# Substitutions in a minibinder against a DUF433 domain-containing protein

The target was a DUF433 domain-containing protein from the Bacteroidota/Chlorobiota group.

Target sequence: MLTLSVVTPEKKKQIGLTDMNEWQKRITINPDQCGGRPCIRGLRIRVIDILDLLAAGLNQDEILDELPDLEKEDILAALKYASKKLDHPVIAA

Starting binder sequence: SSELYAAFREVLREAKNEKDKEFARAFIDEVDKLLEEKGKVTREDLRNIMRRLVRDNPDISDAARVRLLTFFARYFENQ

Folding the sequences together gives this model.
């Protein structure tokens, strides 16, 4: 059987193309939750909460131990989100 | 004390249920005891208090825990 190959949505998922942006799906912004601040997967844990815990000296394993609803990828997503939000020019210092 | 009470009231206002409020009150009481006994509270002290209270109150939400952990870590480490 001769067929012209077309990349299907299932094939794209199989090779991981859609997974490259999975961290964005872990960040939720709802006006009714956390005052509209960025939060993790609809939990009432804010991105800035994760940053504050890291700044207080907790490492990733300690954070996951203290907050069992979190996953390792949530911490990475919070860091990625914050990094992206800080990537902008500051006018004249 | 005004900054500590303001933060404590914010935690209580954000609490979703009475169990989270009871947890926040118990946490503050433990912090106050250590401040009276030792004059200060360390990050390790806060973690030990949190672990004990979670062990005794397993239904407490991570949201309530993170609010208290981050606030007191910042308050006592950065002030």
């Amino acid at each position: 059987m001769l067929t012209l190959s077309v990349v299907t949505p299932e094939k794209k998922k199989q090779i991981g193309l859609t997974d490259m942006n999975e961290w964005q799906k872990r960040i939720t912004i709802n006006p009714d939750q956390c005052g509209g601040r960025p939060c993790i997967r609809g939990l009432r844990i804010r991105v800035i909460d994760i940053l504050d815990l890291l700044a207080a000296g907790l490492n990733q394993d300690e954070i996951l131990d203290e907050l069992p609803d979190l996953e390792k990828e949530d911490i990475l997503a919070a860091l990625k989100y914050a990094s992206k939000k800080l990537d902008h020019p500051v006018i004249a210092a | 004390s005004s900054e500590l009470y303001a933060a404590f009231r914010e935690v209580l206002r954000e609490a979703k249920n009475e169990k989270d409020k009871e947890f926040a009150r118990a946490f503050i009481d433990e912090v106050d005891k250590l401040l009276e006994e030792k004059g200060k509270v360390t990050r390790e002290d806060l973690r030990n208090i949190m672990r004990r209270l979670v062990r005794d109150n397993p239904d407490i939400s991570d949201a309530a825990r993170v609010r208290l952990l981050t606030f007191f870590a910042r308050y006592f480490e950065n002030q």

All structures and binding changes described here were computed, and none was confirmed by measurement.

## Step 1: Arg51Leu

For the binder carrying Arg51Leu, predicted association with the target was disfavored relative to the parent sequence, meaning the best design so far. The substitution removed a positive charge from helix 3. Neither binder could be placed reliably on the target, so contacts offered no explanation, and the starting sequence was kept.

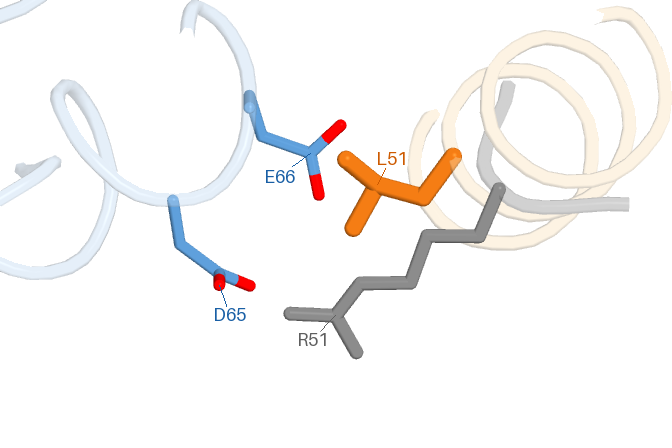
Arg51Leu with target Asp65 and Glu66, showing the old side chain in gray, the new one in orange and target residues in blue. Only one of the repeated predictions is pictured each time, with dashes for its possible hydrogen bonds; the text follows the consensus of the predictions, so the two can differ.

## Step 2: Lys16Trp, Arg43Met, Val66Met and Leu69Tyr

With Lys16Trp, Arg43Met, Val66Met and Leu69Tyr, predicted binding held about steady. These substitutions added hydrophobic or aromatic side chains to a loop (position 16), helix 3 (43) and helix 4 (66 and 69). The binding mode remained uncertain, and none was carried forward.

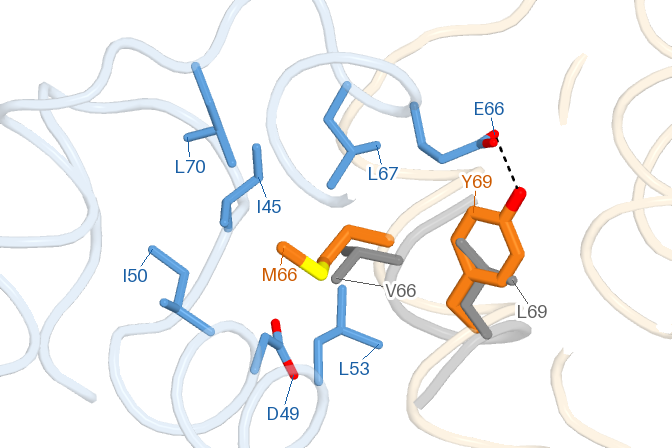
Val66Met and Leu69Tyr with target Ile45, Asp49, Ile50, Leu53, Glu66, Leu67 and Leu70.

## Step 3: Arg67Phe

In a quick computational pass, Arg67Phe seemed to hurt binding. An aromatic ring replaced a charged side chain in helix 4, but with no dependable model of either complex, the cause could not be traced. Arg67 stayed.

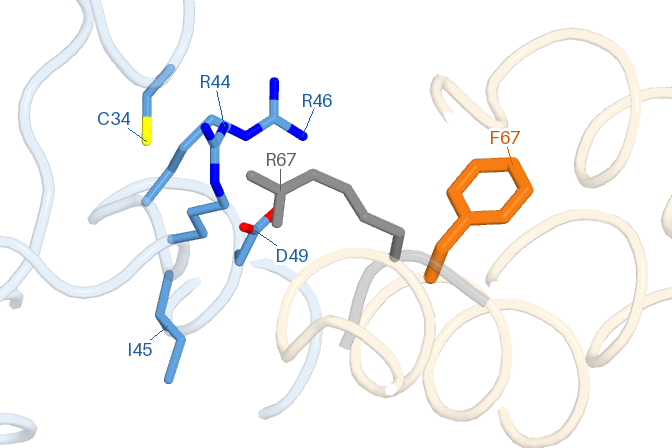
Arg67Phe with target Cys34, Arg44, Ile45, Arg46 and Asp49.

## Step 4: Arg43Thr, Arg51Lys, Val66Ala and Arg74Lys

Computationally, the binder carrying Arg43Thr, Arg51Lys, Val66Ala and Arg74Lys bound favorably compared with the parent sequence, and a well-defined complex emerged. In helix 4, Ala66 rested against target Asp49 and Leu67, while Lys74 formed a salt bridge with target Asp52. In helix 3, Thr43 only grazed target Ala56 and Leu58, as Lys51 did target Asp65 and Glu66.

Every new side chain was smaller than the old one, which may have let the helices settle against the target, although no single substitution could be credited. All four entered the parent sequence.

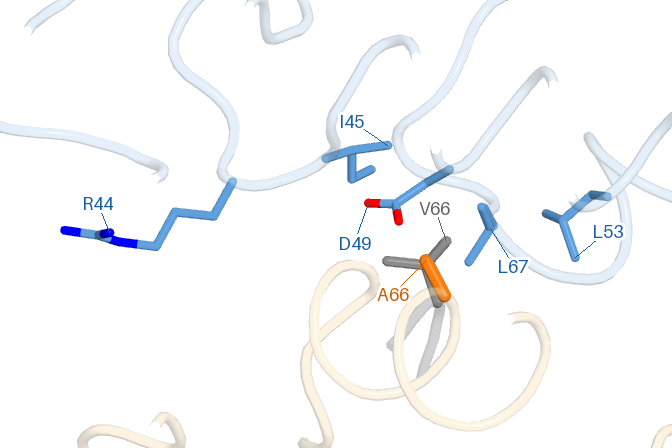
Val66Ala with target Arg44, Ile45, Asp49, Leu53 and Leu67.

## Step 5: Asp62Gln, Arg65Leu, Ala66Pro and Arg67Glu

Helix 4 received Asp62Gln, Arg65Leu, Ala66Pro and Arg67Glu. The predicted outcome for binding was a steep decline, with no reliable placement left.

In the parent sequence, binder Asp62 had hydrogen-bonded to the backbone of target Asp69. Arg65 had formed a salt bridge and a backbone hydrogen bond with target Glu66, and Arg67 a salt bridge with target Asp49. Leucine cannot form a salt bridge, glutamate would be expected to repel Asp49, and proline tends to disrupt helices. Any of these could have contributed, and the set was discarded.

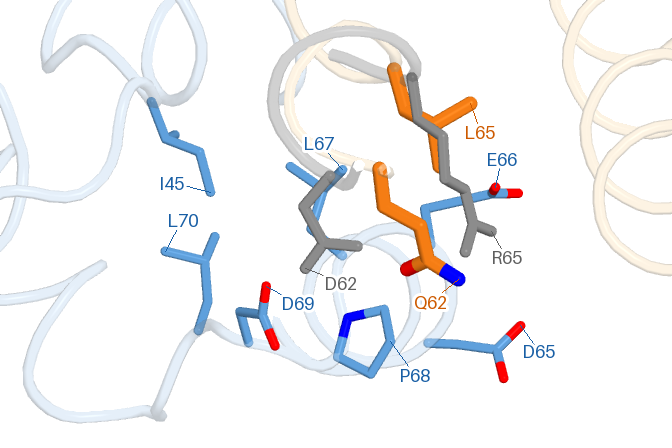
Asp62Gln and Arg65Leu, laid onto the earlier design's pose, with target Ile45, Asp65, Glu66, Leu67, Pro68, Asp69 and Leu70.

## Step 6: Arg47Lys, Lys51Leu, Arg65Val and Ala73Ser

For the binder carrying Arg47Lys, Lys51Leu, Arg65Val and Ala73Ser, predicted association was strongly disfavored, and the binding mode became uncertain. Arg47, in helix 3, had lain against target Leu58 and formed salt bridges with target Glu62, Asp65 and Glu66. Lysine keeps the charge but lacks the broad guanidinium group suited to spanning such a cluster.

Leu51 and Val65 also withdrew positive charge from this acidic patch, whereas Ala73 had made only marginal contact, with target Ala56. Weaker charge pairing was a plausible cause, and the parent sequence was retained.

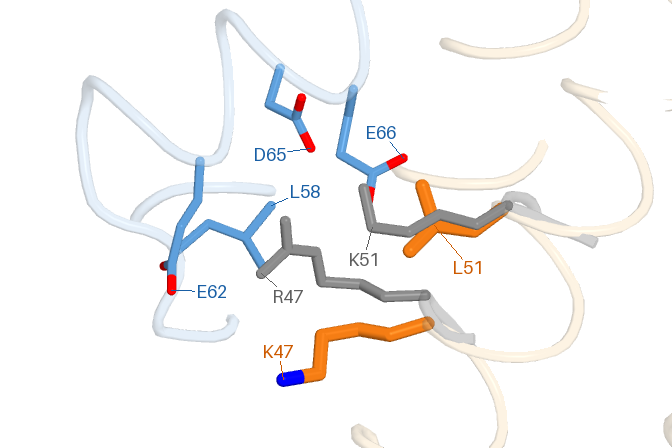
Arg47Lys and Lys51Leu, laid onto the earlier design's pose, with target Leu58, Glu62, Asp65 and Glu66.

## Step 7: Arg67Lys

With Arg67Lys, predicted binding weakened sharply, and the binder lost its defined position. Arg67 had paired with target Asp49 while lying against the like-charged target Arg46. Because lysine is also positive, charge alone was apparently insufficient. Arginine's longer reach and flat guanidinium group, which can stack against another arginine, may have suited this spot. Arg67 was kept.

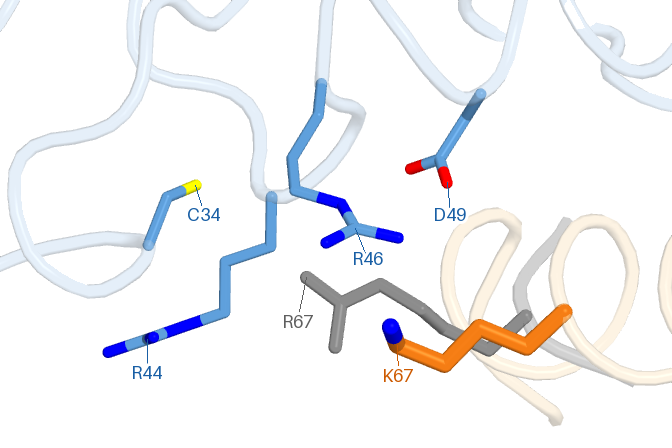
Arg67Lys with target Cys34, Arg44, Arg46 and Asp49.

## Step 8: Val54Arg

On a quick look at the prediction, Val54Arg seemed to help binding. Val54, in helix 3, had made no consistent contact with the target. The much longer arginine reached the acidic patch, forming a hydrogen bond to the backbone of target Asp65 and a salt bridge with target Glu66.

Meanwhile, binder Arg65 lost its packing and salt bridge with that glutamate but kept its backbone hydrogen bond. The new contacts presumably outweighed the loss, and Arg54 joined the parent sequence.

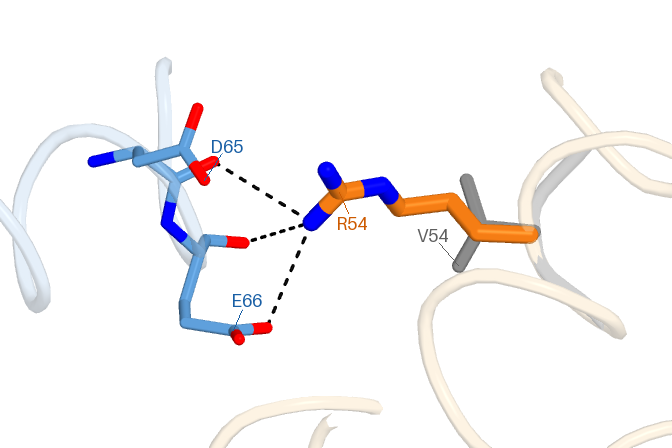
Val54Arg with target Asp65 and Glu66.

## Step 9: Arg65Ser and Thr70Phe

Computationally, the binder carrying Arg65Ser and Thr70Phe bound very unfavorably compared with the parent sequence and could not be positioned with confidence. Thr70, in helix 4, had nestled against target Asp49, Asp52 and Leu53, where a phenyl ring may have been too large. Serine was probably too short to maintain the hydrogen bond from Arg65 to the backbone of target Glu66. The effects could not be separated, and both substitutions were dropped.

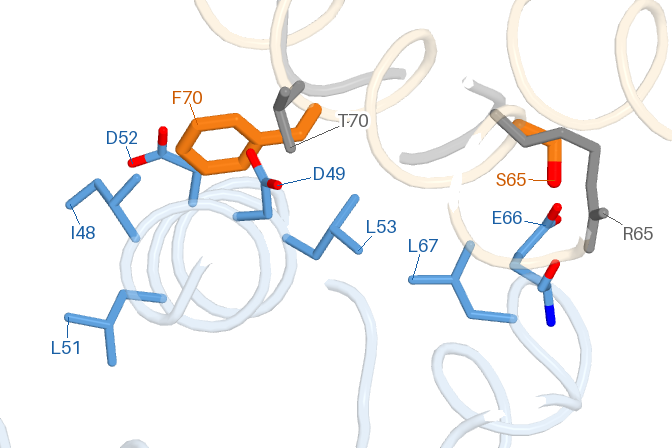
Thr70Phe and Arg65Ser, laid onto the earlier design's pose, with target Ile48, Asp49, Leu51, Asp52, Leu53, Glu66 and Leu67.

## Step 10: Ala66Val and Asn78Ala

Ala66Val and Asn78Ala were introduced into helix 4. The predicted outcome for binding was an improvement. Valine, the original residue at position 66, kept alanine's contacts with target Asp49 and Leu67 and also reached target Leu53. Position 78 had no persistent contact before or after.

Elsewhere, binder Arg67 gained a hydrogen bond to the backbone of target Arg44, while binder Asp62 lost contact with target Pro68 and binder Leu69 with target Leu53. Fuller hydrophobic packing by valine was a plausible explanation, though it was not isolated. Both substitutions were carried forward.

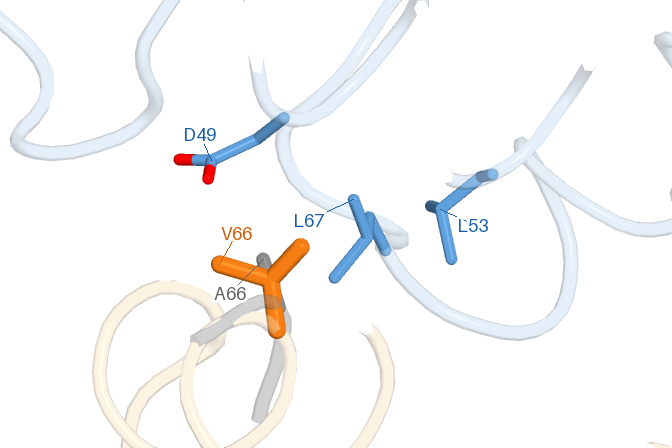
Ala66Val with target Asp49, Leu53 and Leu67.

## Step 11: Asp62Asn

For the binder carrying Asp62Asn, predicted association was heavily disfavored, and no trustworthy complex remained. Binder Asp62 had sat against target Ile45, Leu67 and Asp69, hydrogen-bonding to the backbone of the last.

Removing a negative charge so close to target Asp69 might have looked helpful. However, a carboxylate is a stronger hydrogen-bond acceptor than asparagine's similarly sized amide, and the backbone interaction may have mattered more than the repulsion. Aspartate stayed.

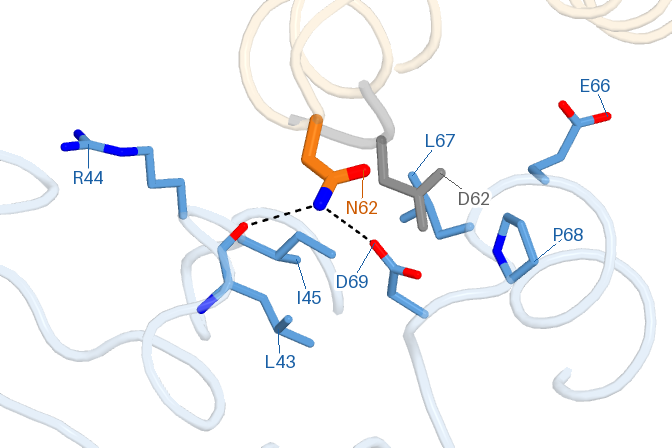
Asp62Asn with target Leu43, Arg44, Ile45, Glu66, Leu67, Pro68 and Asp69.

## Step 12: Arg47Ile, Val66Ala, Leu69Phe and Ala73Met

With Arg47Ile, Val66Ala, Leu69Phe and Ala73Met, predicted binding weakened greatly. Ile47 still touched target Leu58 but lost the salt bridges to target Glu62, Asp65 and Glu66. Ala66 no longer reached target Leu53, and binder Lys74 lost its packing against target Asp52.

There were new contacts too. Phe69 moved from target Glu66 to Leu53 and Ala56, Met73 met target Asp52 and Ala56, and binder Met50 and Lys51 engaged target Glu66, the lysine through a salt bridge. These apparently could not offset the losses, of which the Arg47 network was the likeliest culprit. The parent sequence stood.

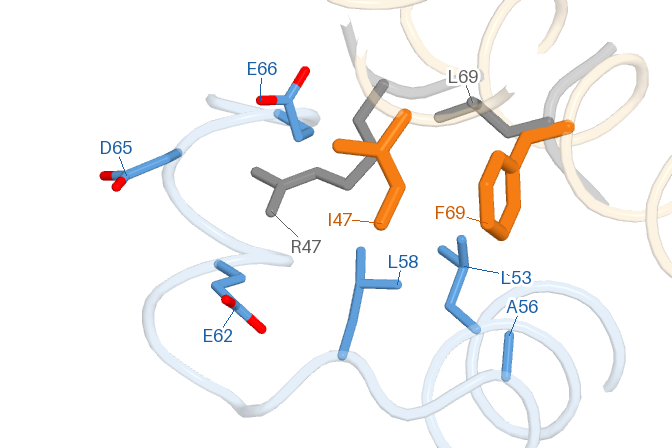
Arg47Ile and Leu69Phe with target Leu53, Ala56, Leu58, Glu62, Asp65 and Glu66.

## Step 13: Asp62Leu

A quick computational check of Asp62Leu suggested that it hurt binding badly, leaving the binder's placement unresolved. Leucine might have suited the hydrophobic target Ile45 and Leu67, but its side chain cannot hydrogen-bond to the backbone of target Asp69. As with asparagine, this pointed to a need for the carboxylate, and the substitution was rejected.

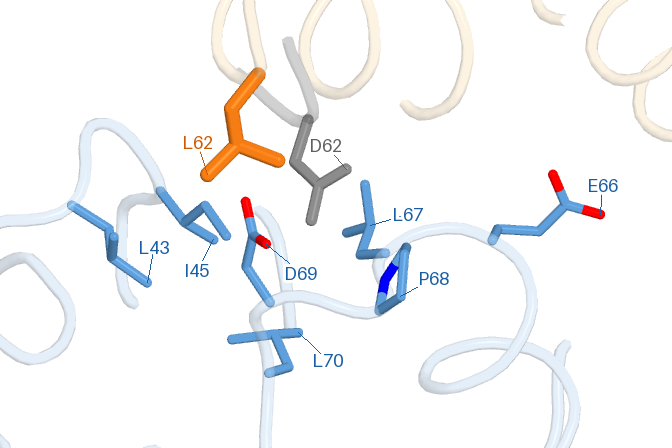
Asp62Leu with target Leu43, Ile45, Glu66, Leu67, Pro68, Asp69 and Leu70.

## Step 14: Asp59Gly and Asp62Asn

Computationally, the binder carrying Asp59Gly and Asp62Asn bound far less favorably than the parent sequence, again without a settled orientation. Binder Asp59 lay in a loop and made no lasting target contact. Asp62Asn alone had already produced a large predicted decline, so it could account for this one, and a more flexible loop brought no rescue. Neither was kept.

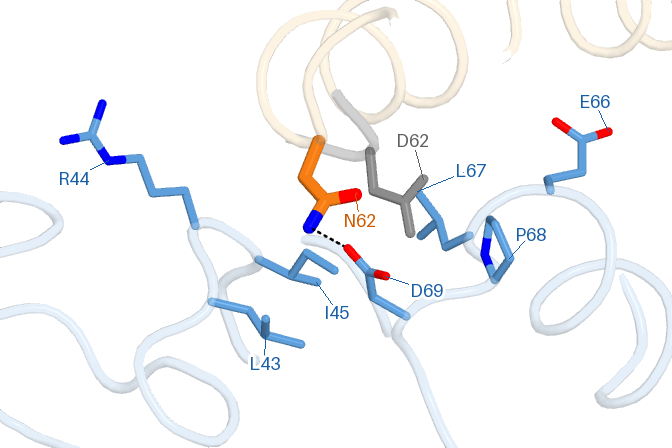
Asp62Asn with target Leu43, Arg44, Ile45, Glu66, Leu67, Pro68 and Asp69.

## Step 15: Lys40Arg and Met50His

The binder received Lys40Arg and Met50His. The predicted outcome for binding was a large decline, with the complex no longer well defined. Lys40, in a loop, had not engaged the target consistently, and Met50, in helix 3, had only brushed target Glu66. These sparse contacts did not explain the result, although a polar ring in place of methionine might have disturbed the binder's own packing. Both were discarded.

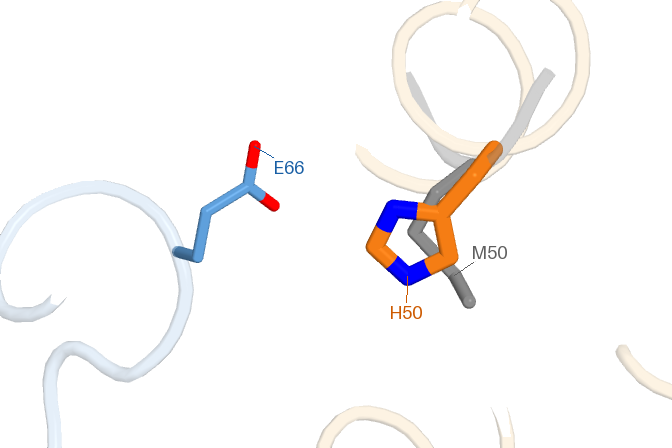
Met50His with target Glu66.

## Step 16: Asp62Asn and Lys74Arg

For the binder carrying Asp62Asn and Lys74Arg, predicted association was strongly disfavored relative to the parent sequence. This time the complex could still be examined. Asn62 stayed against target Ile45 and Leu67 but lost the hydrogen bond to the backbone of target Asp69. Binder Arg67 also lost its hydrogen bond to target Arg44 and its salt bridge with target Asp49.

Arg74 preserved lysine's salt bridge with target Asp52, and binder Lys51 gained one with target Asp65. The pattern suggested that Asp62 helped hold its end of helix 4 in place, and the parent sequence was retained.

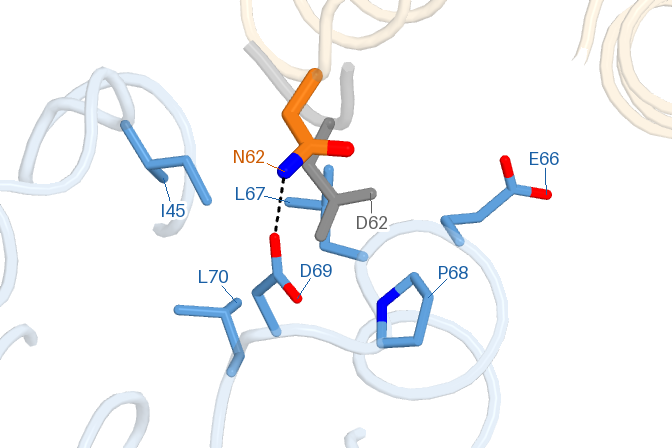
Asp62Asn with target Ile45, Glu66, Leu67, Pro68, Asp69 and Leu70.

## Step 17: Glu3Met

With Glu3Met, predicted binding was essentially unchanged. Position 3, in helix 1, lay away from the interface with either side chain. Contact with target Leu53 shifted from binder Val66 to binder Leu69, with no evident net benefit, and Glu3 was kept.

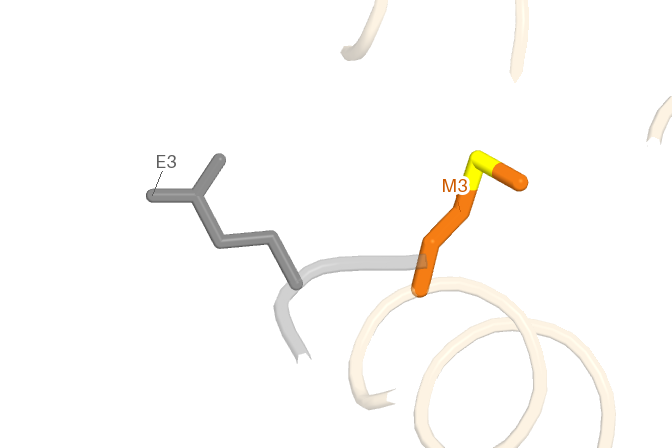
Glu3Met, with no target residue close enough to be drawn.

## The final design

The best design came from step 10 and was predicted to bind far better than the start, through a confidently modelled interface. It carried Arg43Thr, Arg51Lys, Val54Arg, Arg74Lys and Asn78Ala, with position 66 restored to valine.

Final binder sequence: SSELYAAFREVLREAKNEKDKEFARAFIDEVDKLLEEKGKVTTEDLRNIMKRLRRDNPDISDAARVRLLTFFAKYFEAQ

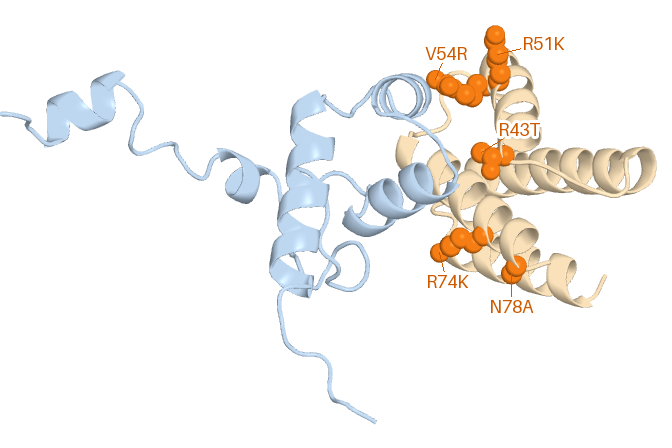
The whole final complex, with the target in pale blue, the binder in pale orange and side chains that differ from the start as orange spheres.

## What this target wants from a binder

The predictions favored long, positively charged side chains on helix 3, facing the target's acidic patch. Binder Arg47 bridged target Glu62, Asp65 and Glu66. Arg54 hydrogen-bonded to the backbone of target Asp65, although its salt bridge with target Glu66 did not persist in the final model.

On helix 4, the clearest preferences were aspartate at position 62, bonded to the backbone of target Asp69, and arginine at 67, engaging target Arg44, Arg46 and Asp49. Compact Val66 and Thr70 fitted against target Asp49 and Leu53. Around them, Arg65 bonded to the backbone of target Glu66, and Lys74 paired with target Asp52. Binder Ala63 and Leu69 added packing against target Arg44 and Glu66, respectively.

The predictions argued most directly against replacing Asp62 or Arg67, even with similar residues and even though each sat near a like charge. Combinations that replaced Arg47 or Arg65, or introduced Pro66, Phe70 or His50, also fared poorly, though individual blame was uncertain. Overall, the models favored precise polar contacts around a compact hydrophobic center over added hydrophobic bulk.